The target is a bacterial DUF2190 family protein.

Target sequence: MPIHLLDKTYKIVSPNGVGAGRVVVQGPLPGECTLPAAENAPGLLGITMHSQLSEGRAVTVRKAGIAEVVAAGAIPAGAPVIAAGSSGKVKQATASPGTKLNCLGFAETTAVTDGDIIEVFISIHEHTA

Starting minibinder sequence: NPPAIPADQRTPAQRRRRAELLRTMQNLRDEAAKYPPDDPDNPFSDPDHRVFYAKLQERLRQL

Predicted starting complex, target first:
């Protein structure tokens, strides 16, 4: 069965734009996106499909399907992932019991170290650890 | 460098994954083509972008 893809163009409002393969979150206005403010950021939109280095310009964001994303460290295949921080990289969604995790989806492949590219099945959801 | 998996030995899932990766890489080139090669706004002027693209090239070689 083919993977269904949903891409949408957003205006990037981060001062230095955004790199390719990065998580973005809802910006201040409809149709805007920005880099996450912190680890486990809420308001996830998806993964950038290319870089946009100029603030205020368009970037294509994959909202559904599988996309390449940069990992901030080791992530086992199958693990849920969250924003790692303002870099827009992802990390494994782990926390103490009771912590609400803003998950982007699930790793389809393994990351060994910071900077590795993995594929993520995008399935934005909240998970309580 | 030759691909790690010969084309006639790929499964349907491997062919789909390759096709998706090729589309991702083409989208990156198409976005960059909107700028002159030496333009500081060209995504390939960014070292992090070049590293990202190079890692995609290596993944393609492995598939």
């Amino acid at each position: 069965m083919p993977i269904h893809l949903l891409d949408k163009t957003y205006k990037i409002v981060s001062p230095n734009g955004v790199g390719a393969g990065r998580v973005v979150v809802q910006g201040p206005l409809p149709g805007e996106c920005t880099l996450p403010a912190a680890e486990n950021a809420p308001g996830l939109l998806g993964i950038t499909m290319h870089s946009q280095l100029s603030e205020g310009r368009a970037v294509t964001v994959r909202k559904a399907g599988i996309a390449e994303v940069v990992a901030a460290g080791a992530i086992p295949a199958g693990a849920p992932v969250i924003a790692a921080g303002s870099s827009g990289k992802v990390k494994q969604a782990t926390a103490s019991p009771g912590t609400k995790l803003n998950c982007l989806g699930f790793a389809e492949t393994t990351a060994v170290t910071d900077g590795d590219i993995i594929e993520v099945f995008i399935s934005i959801h909240e998970h309580t650890a | 460098n030759p691909p790690a998996i010969p084309a006639d030995q790929r499964t349907p899932a491997q062919r789909r994954r390759r096709a998706e990766l090729l589309r991702t890489m083409q989208n990156l080139r198409d976005e960059a083509a909107k700028y002159p090669p030496d333009d500081p706004d060209n995504p390939f002027s960014d070292p992090d972008h070049r590293v990202f693209y190079a890692k995609l090239q290596e993944r393609l070689r492995q598939l």

All structures and outcomes here come from computed predictions, not from measurements of binding.

What does the binder change L21R, in helix 1, do?

Result: It is predicted to be strongly deleterious. Leu21 only grazes the target's Glu68, yet with arginine the binder cannot be placed reliably. So light a contact does not explain the loss, and the starting design remains the baseline.

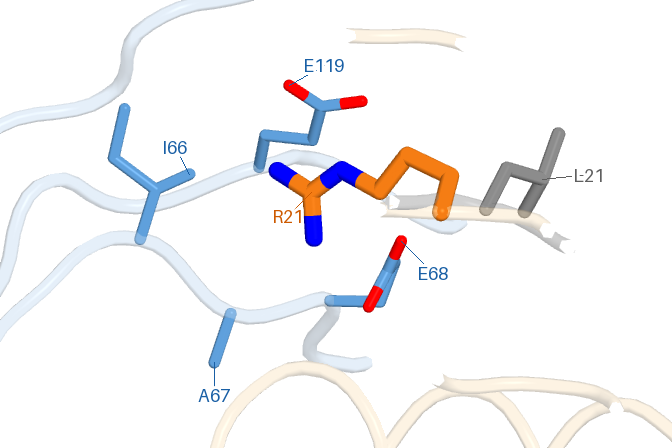
L21R is overlaid on the earlier pose near target Ile66, Glu68 and Glu119, with the old side chain gray, the new one orange and target residues blue. The close-ups each come from a single predicted structure, whose polar contacts are dashed; the text follows the consensus of the predictions, so the two can differ.

How does L28M, further along helix 1, fare?

Result: This change is expected to help. Leu28 rests against target His50, whereas methionine lightly brushes both Met49 and His50. The binder shifts, and its Thr24 trades a hydrogen bond with target Glu68 for one with Arg62. The flexible methionine may let the helix settle more comfortably. This mutant becomes the baseline.

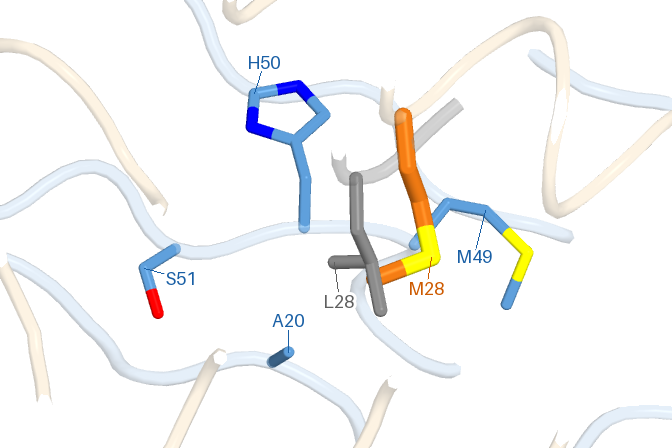
L28M is shown with target Ala20, Met49, His50 and Ser51.

What happens with E20W in helix 1?

Result: It is expected to hurt badly, and is dropped. Glu20 touches target Leu5, while tryptophan also reaches Ile3 and Ile66. However, binder Arg17 loses its contact with target Ile66 and its salt bridge to Glu68, suggesting that the bulky ring gains its place at a neighbor's expense.

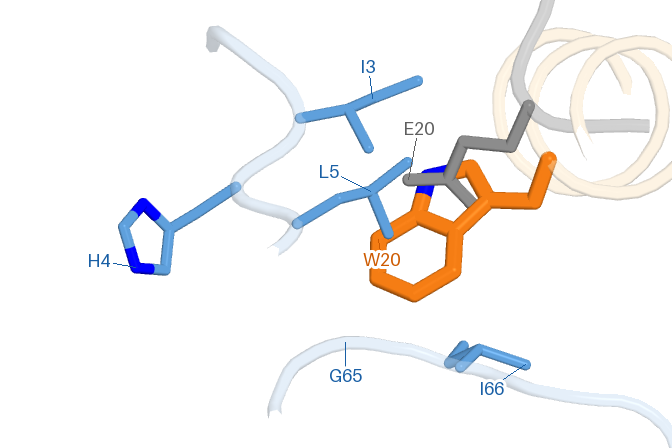
E20W is shown with target Ile3, Leu5 and Ile66.

Does T24E, in helix 1, help or hurt?

Result: It is predicted to be strongly deleterious. Thr24 hydrogen-bonds to target Arg62, and the glutamate mutant has no dependable bound arrangement. A longer, negative side chain may be crowded or repelled by the target's nearby Glu68. Threonine stays.

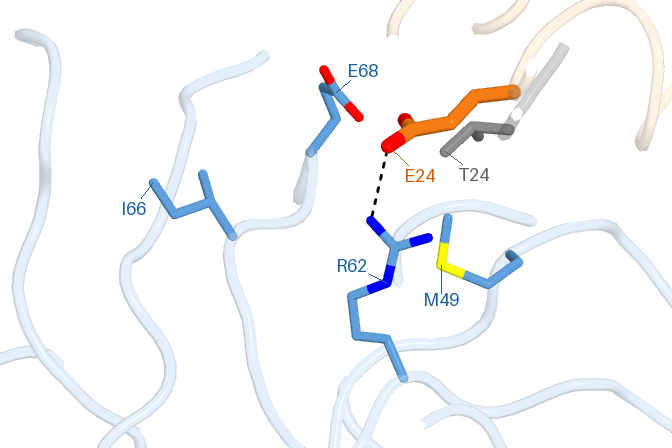
T24E appears beside target Met49, Arg62 and Glu68.

What about arginine at binder position 20, E20R?

Result: The change is predicted to be beneficial and joins the baseline. The side chain moves from target Leu5 to Ile66, and binder Thr24 returns from target Arg62 to Glu68. Removing a negative charge near the target's acidic Glu68 and Glu119, without adding a bulky ring, is a plausible reason for the gain.

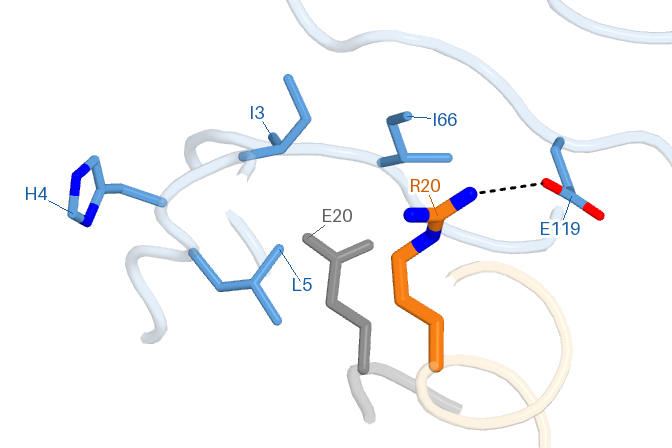
E20R appears beside target Leu5, Ile66 and Glu119.

How does the binder respond to T24K?

Result: This is expected to hurt greatly, so Thr24 is kept. Both side chains lie against target Met49 and Glu68, and lysine replaces the hydrogen bond to Glu68 with a salt bridge. But binder Met28 loses target Ala20 and His50, and binder Glu31 loses its bond to target Gln52. Long residues of either charge do poorly here, which suggests that size matters.

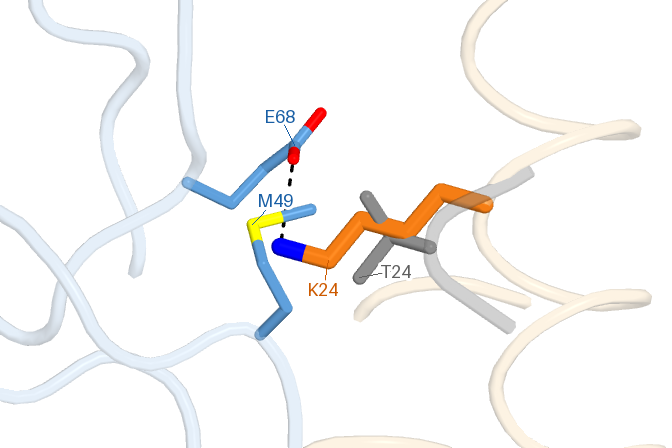
T24K is drawn with target Met49 and Glu68.

What is the effect of R59Q in helix 2?

Result: It is expected to help, and is carried forward. Arg59's salt bridge with target Glu119 gives way to a hydrogen bond from glutamine to the backbone of target Ile117. Binder Leu21 also settles against target Glu68. The shorter, neutral amide may allow a closer fit.

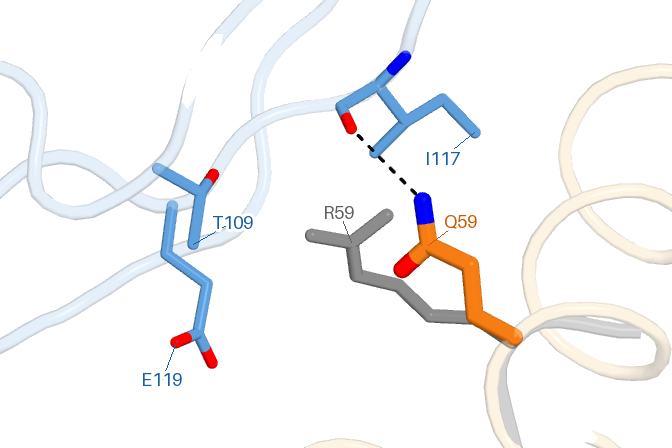
R59Q is drawn with target Thr109, Ile117 and Glu119.

How does F52K, also in helix 2, compare with the baseline?

Result: It is predicted to be highly deleterious. Phe52 covers a nonpolar patch formed by target Ala20, Gly21, Val70 and Ile117, and no convincing complex emerges with lysine. A charged tip is probably a poor substitute for the ring on this surface. Phe52 stays.

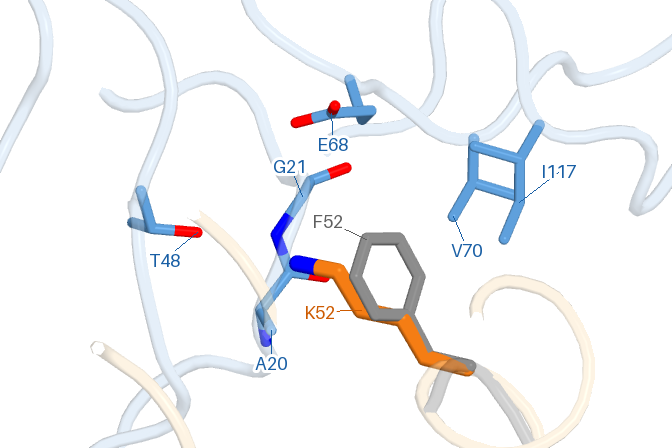
F52K is overlaid on the earlier pose near target Ala20, Gly21, Val70 and Ile117.

What if R20E returns glutamate to helix 1?

Result: The reversal is expected to hurt severely and is not adopted. Arg20 now lies along target Ile66 and forms a salt bridge with Glu119, whereas the glutamate mutant cannot be positioned with confidence. This fits repulsion from the target's acidic patch.

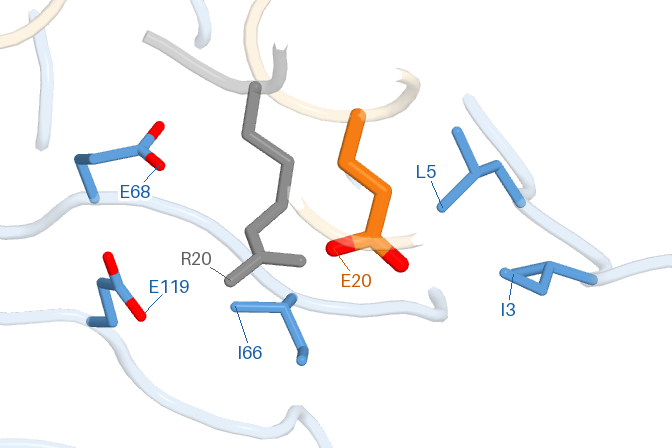
R20E is shown with target Ile66, Glu68 and Glu119.

What follows from the charge swap E31R in helix 1?

Result: A strongly deleterious effect is predicted. Glu31 leans on target His50 and hydrogen-bonds to Gln52, while arginine leaves the binder's placement uncertain. Its positive charge or longer reach may be unwelcome here. The baseline is unchanged.

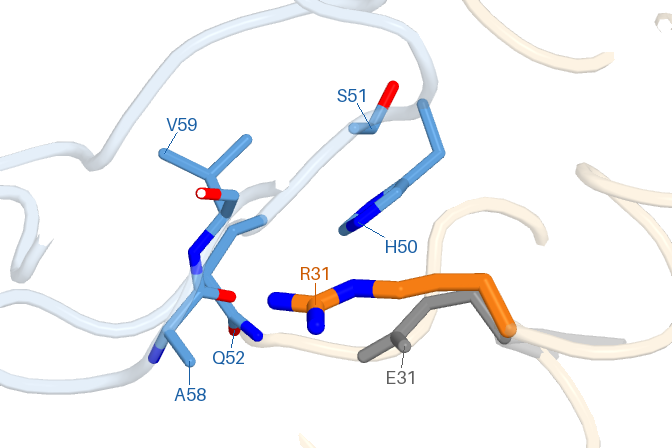
E31R is overlaid on the earlier pose near target His50, Ser51 and Gln52.

And proline at the same position, E31P?

Result: This too is expected to hurt badly, and is set aside. Proline keeps the contact with target His50 but not the bond to Gln52, and binder Thr24 parts from target Met49. Lacking a backbone amide hydrogen, proline may distort the helix.

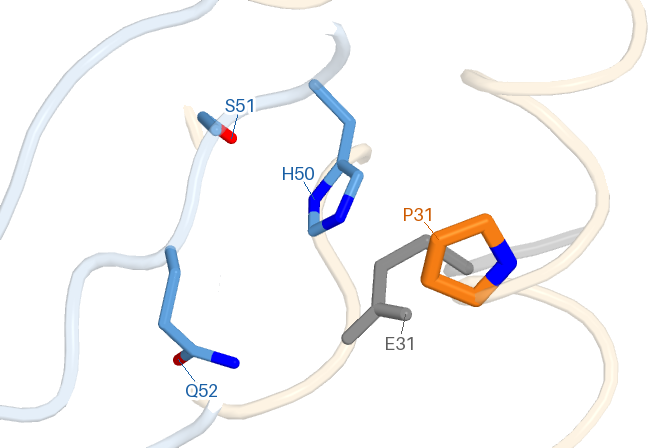
E31P is shown with target His50, Ser51 and Gln52.

What does D8A do in a binder loop?

Result: It is predicted to be neutral. Neither aspartate nor alanine makes lasting contact with the target, which probably explains the indifference. The baseline keeps Asp8.

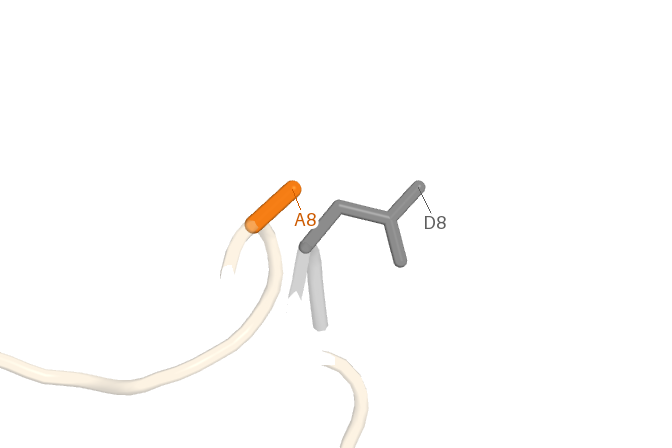
D8A is shown with no target residue close enough to draw.

How does another loop change, P43L, turn out?

Result: It is predicted to be very deleterious, and Pro43 stays. Proline skims target Ser51 and Leu53, while leucine presses on both and on His50. Meanwhile, binder Asp41 loses its hydrogen bond to target Ser54, and binder His49 no longer nestles against target Ser51. Proline may hold the loop in a shape that its neighbors need.

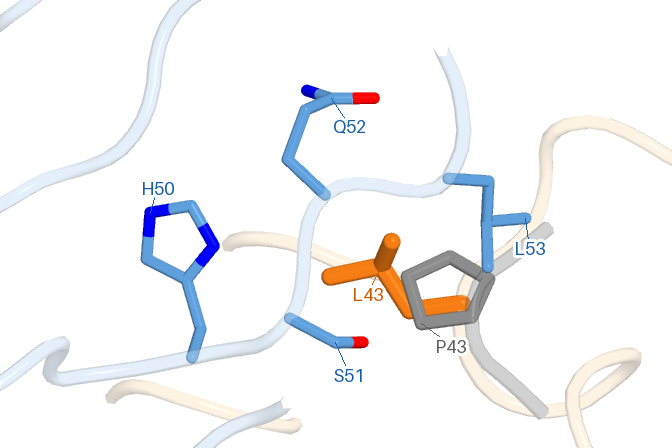
P43L appears beside target His50, Ser51 and Leu53.

How does F52D, placing aspartate in helix 2, fare?

Result: It is expected to hurt severely, so the baseline keeps Phe52. The ring sits on target Ala20, Gly21, Val70 and Ile117, and with aspartate the binder finds no reliable position. Both charges now do badly here, which suggests that this patch needs a nonpolar partner.

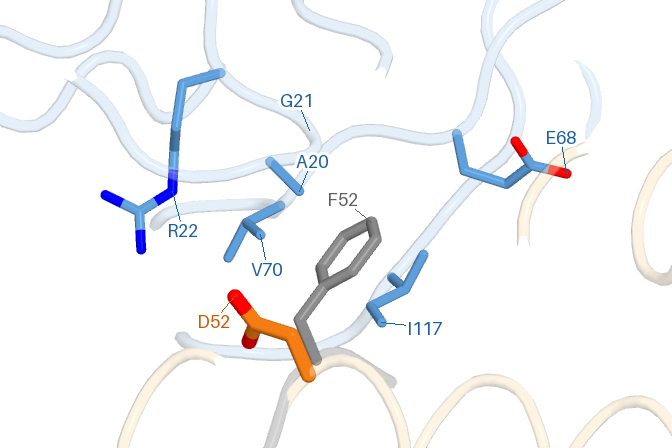
F52D is overlaid on the earlier pose near target Ala20, Gly21, Val70 and Ile117.

What happens when E31F puts an aromatic ring in helix 1?

Result: Little difference is expected, so Glu31 is retained. Phenylalanine still meets target His50 but gives up the hydrogen bond to Gln52. That bond therefore seems dispensable, and its loss alone is unlikely to explain the arginine and proline mutants.

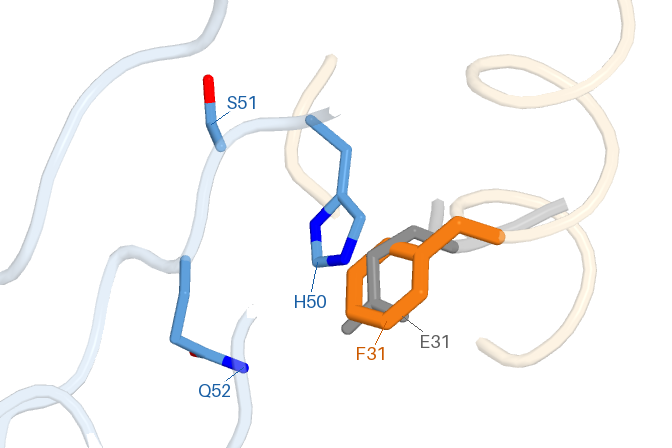
E31F is drawn with target His50, Ser51 and Gln52.

Does H49T, in helix 2, help or hurt?

Result: It is predicted to be beneficial and enters the baseline. Histidine and threonine both rest against target Ser51 and hydrogen-bond to it, so the contacts do not explain the gain. The smaller threonine may make the same bond with less crowding.

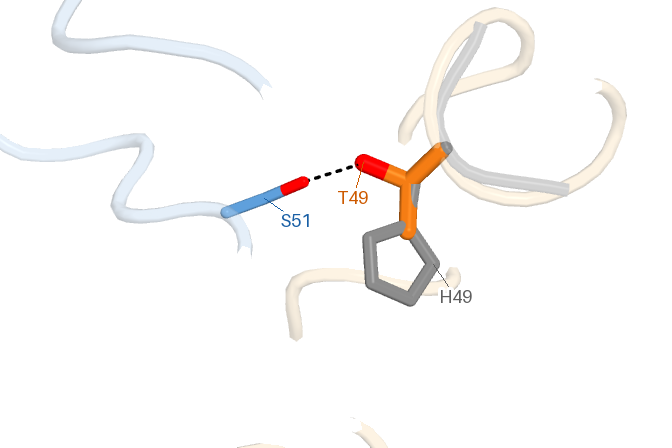
H49T appears beside target Ser51.

What is the effect of R20A in helix 1?

Result: A neutral effect is predicted, and Arg20 stays. Alanine gives up the salt bridge to target Glu119, keeps the contact with Ile66 and adds one with Leu5. Elsewhere, binder Arg16 and Ala19 reach target Ile3, while binder Met28 leaves target Ala20 and binder Asp41 loses its bond to target Ser54. Avoiding an acid or a bulky ring at this position seems to matter more than making the salt bridge.

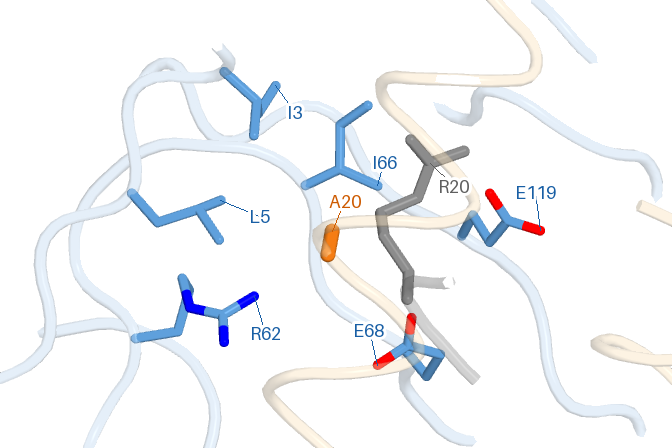
R20A is shown with target Ile3, Leu5, Ile66 and Glu119.

What does N27I do in the same helix?

Result: It is expected to help, and is adopted. Asn27 only brushes target Met49 and His50, whereas isoleucine sits firmly against both. A nonpolar side chain probably suits the methionine and the face of the histidine ring better than an amide does.

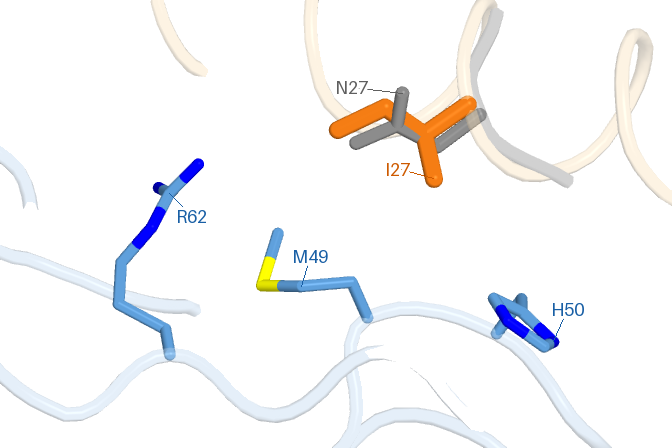
N27I is drawn with target Met49, His50 and Arg62.

This last mutant is the best design overall, carrying E20R, N27I, L28M, H49T and R59Q. It is predicted to be far better than the starting design, and its interface is modelled with confidence.

Final minibinder sequence: NPPAIPADQRTPAQRRRRARLLRTMQIMRDEAAKYPPDDPDNPFSDPDTRVFYAKLQEQLRQL

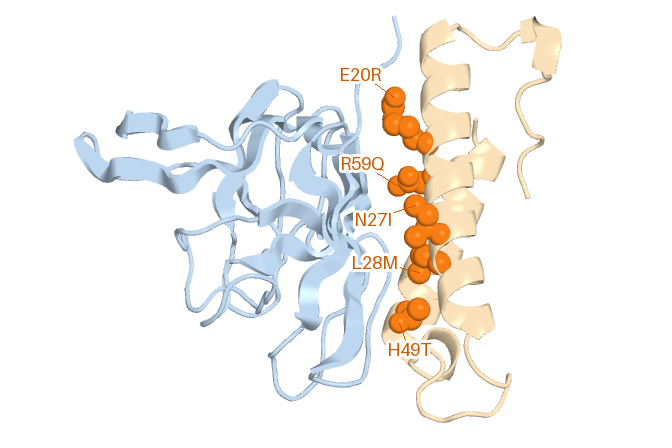
The whole final complex is shown with the target pale blue, the binder pale orange and the side chains that differ from the start as orange spheres.

Against this target, the predictions favor a nonpolar ring, binder Phe52, over target Ala20, Gly21, Val70 and Ile117, together with nonpolar binder Ile27 and Met28 around target Met49 and His50. Beside target Glu68, they favor binder Leu21 and the small, hydrogen-bonding Thr24. Neutral polar side chains suit two other sites, with binder Thr49 bonding to target Ser51 and binder Gln59 to the backbone of target Ile117. Binder position 20 accepts arginine or alanine, and position 31 accepts glutamate or phenylalanine.

On the binder, the predictions argue against a charge at position 52, long charged side chains at 24, arginine at 21, glutamate or tryptophan at 20, arginine or proline at 31, and leucine in place of the loop's Pro43. They also disfavor larger side chains that gain contacts of their own while their neighbors lose hold of the target.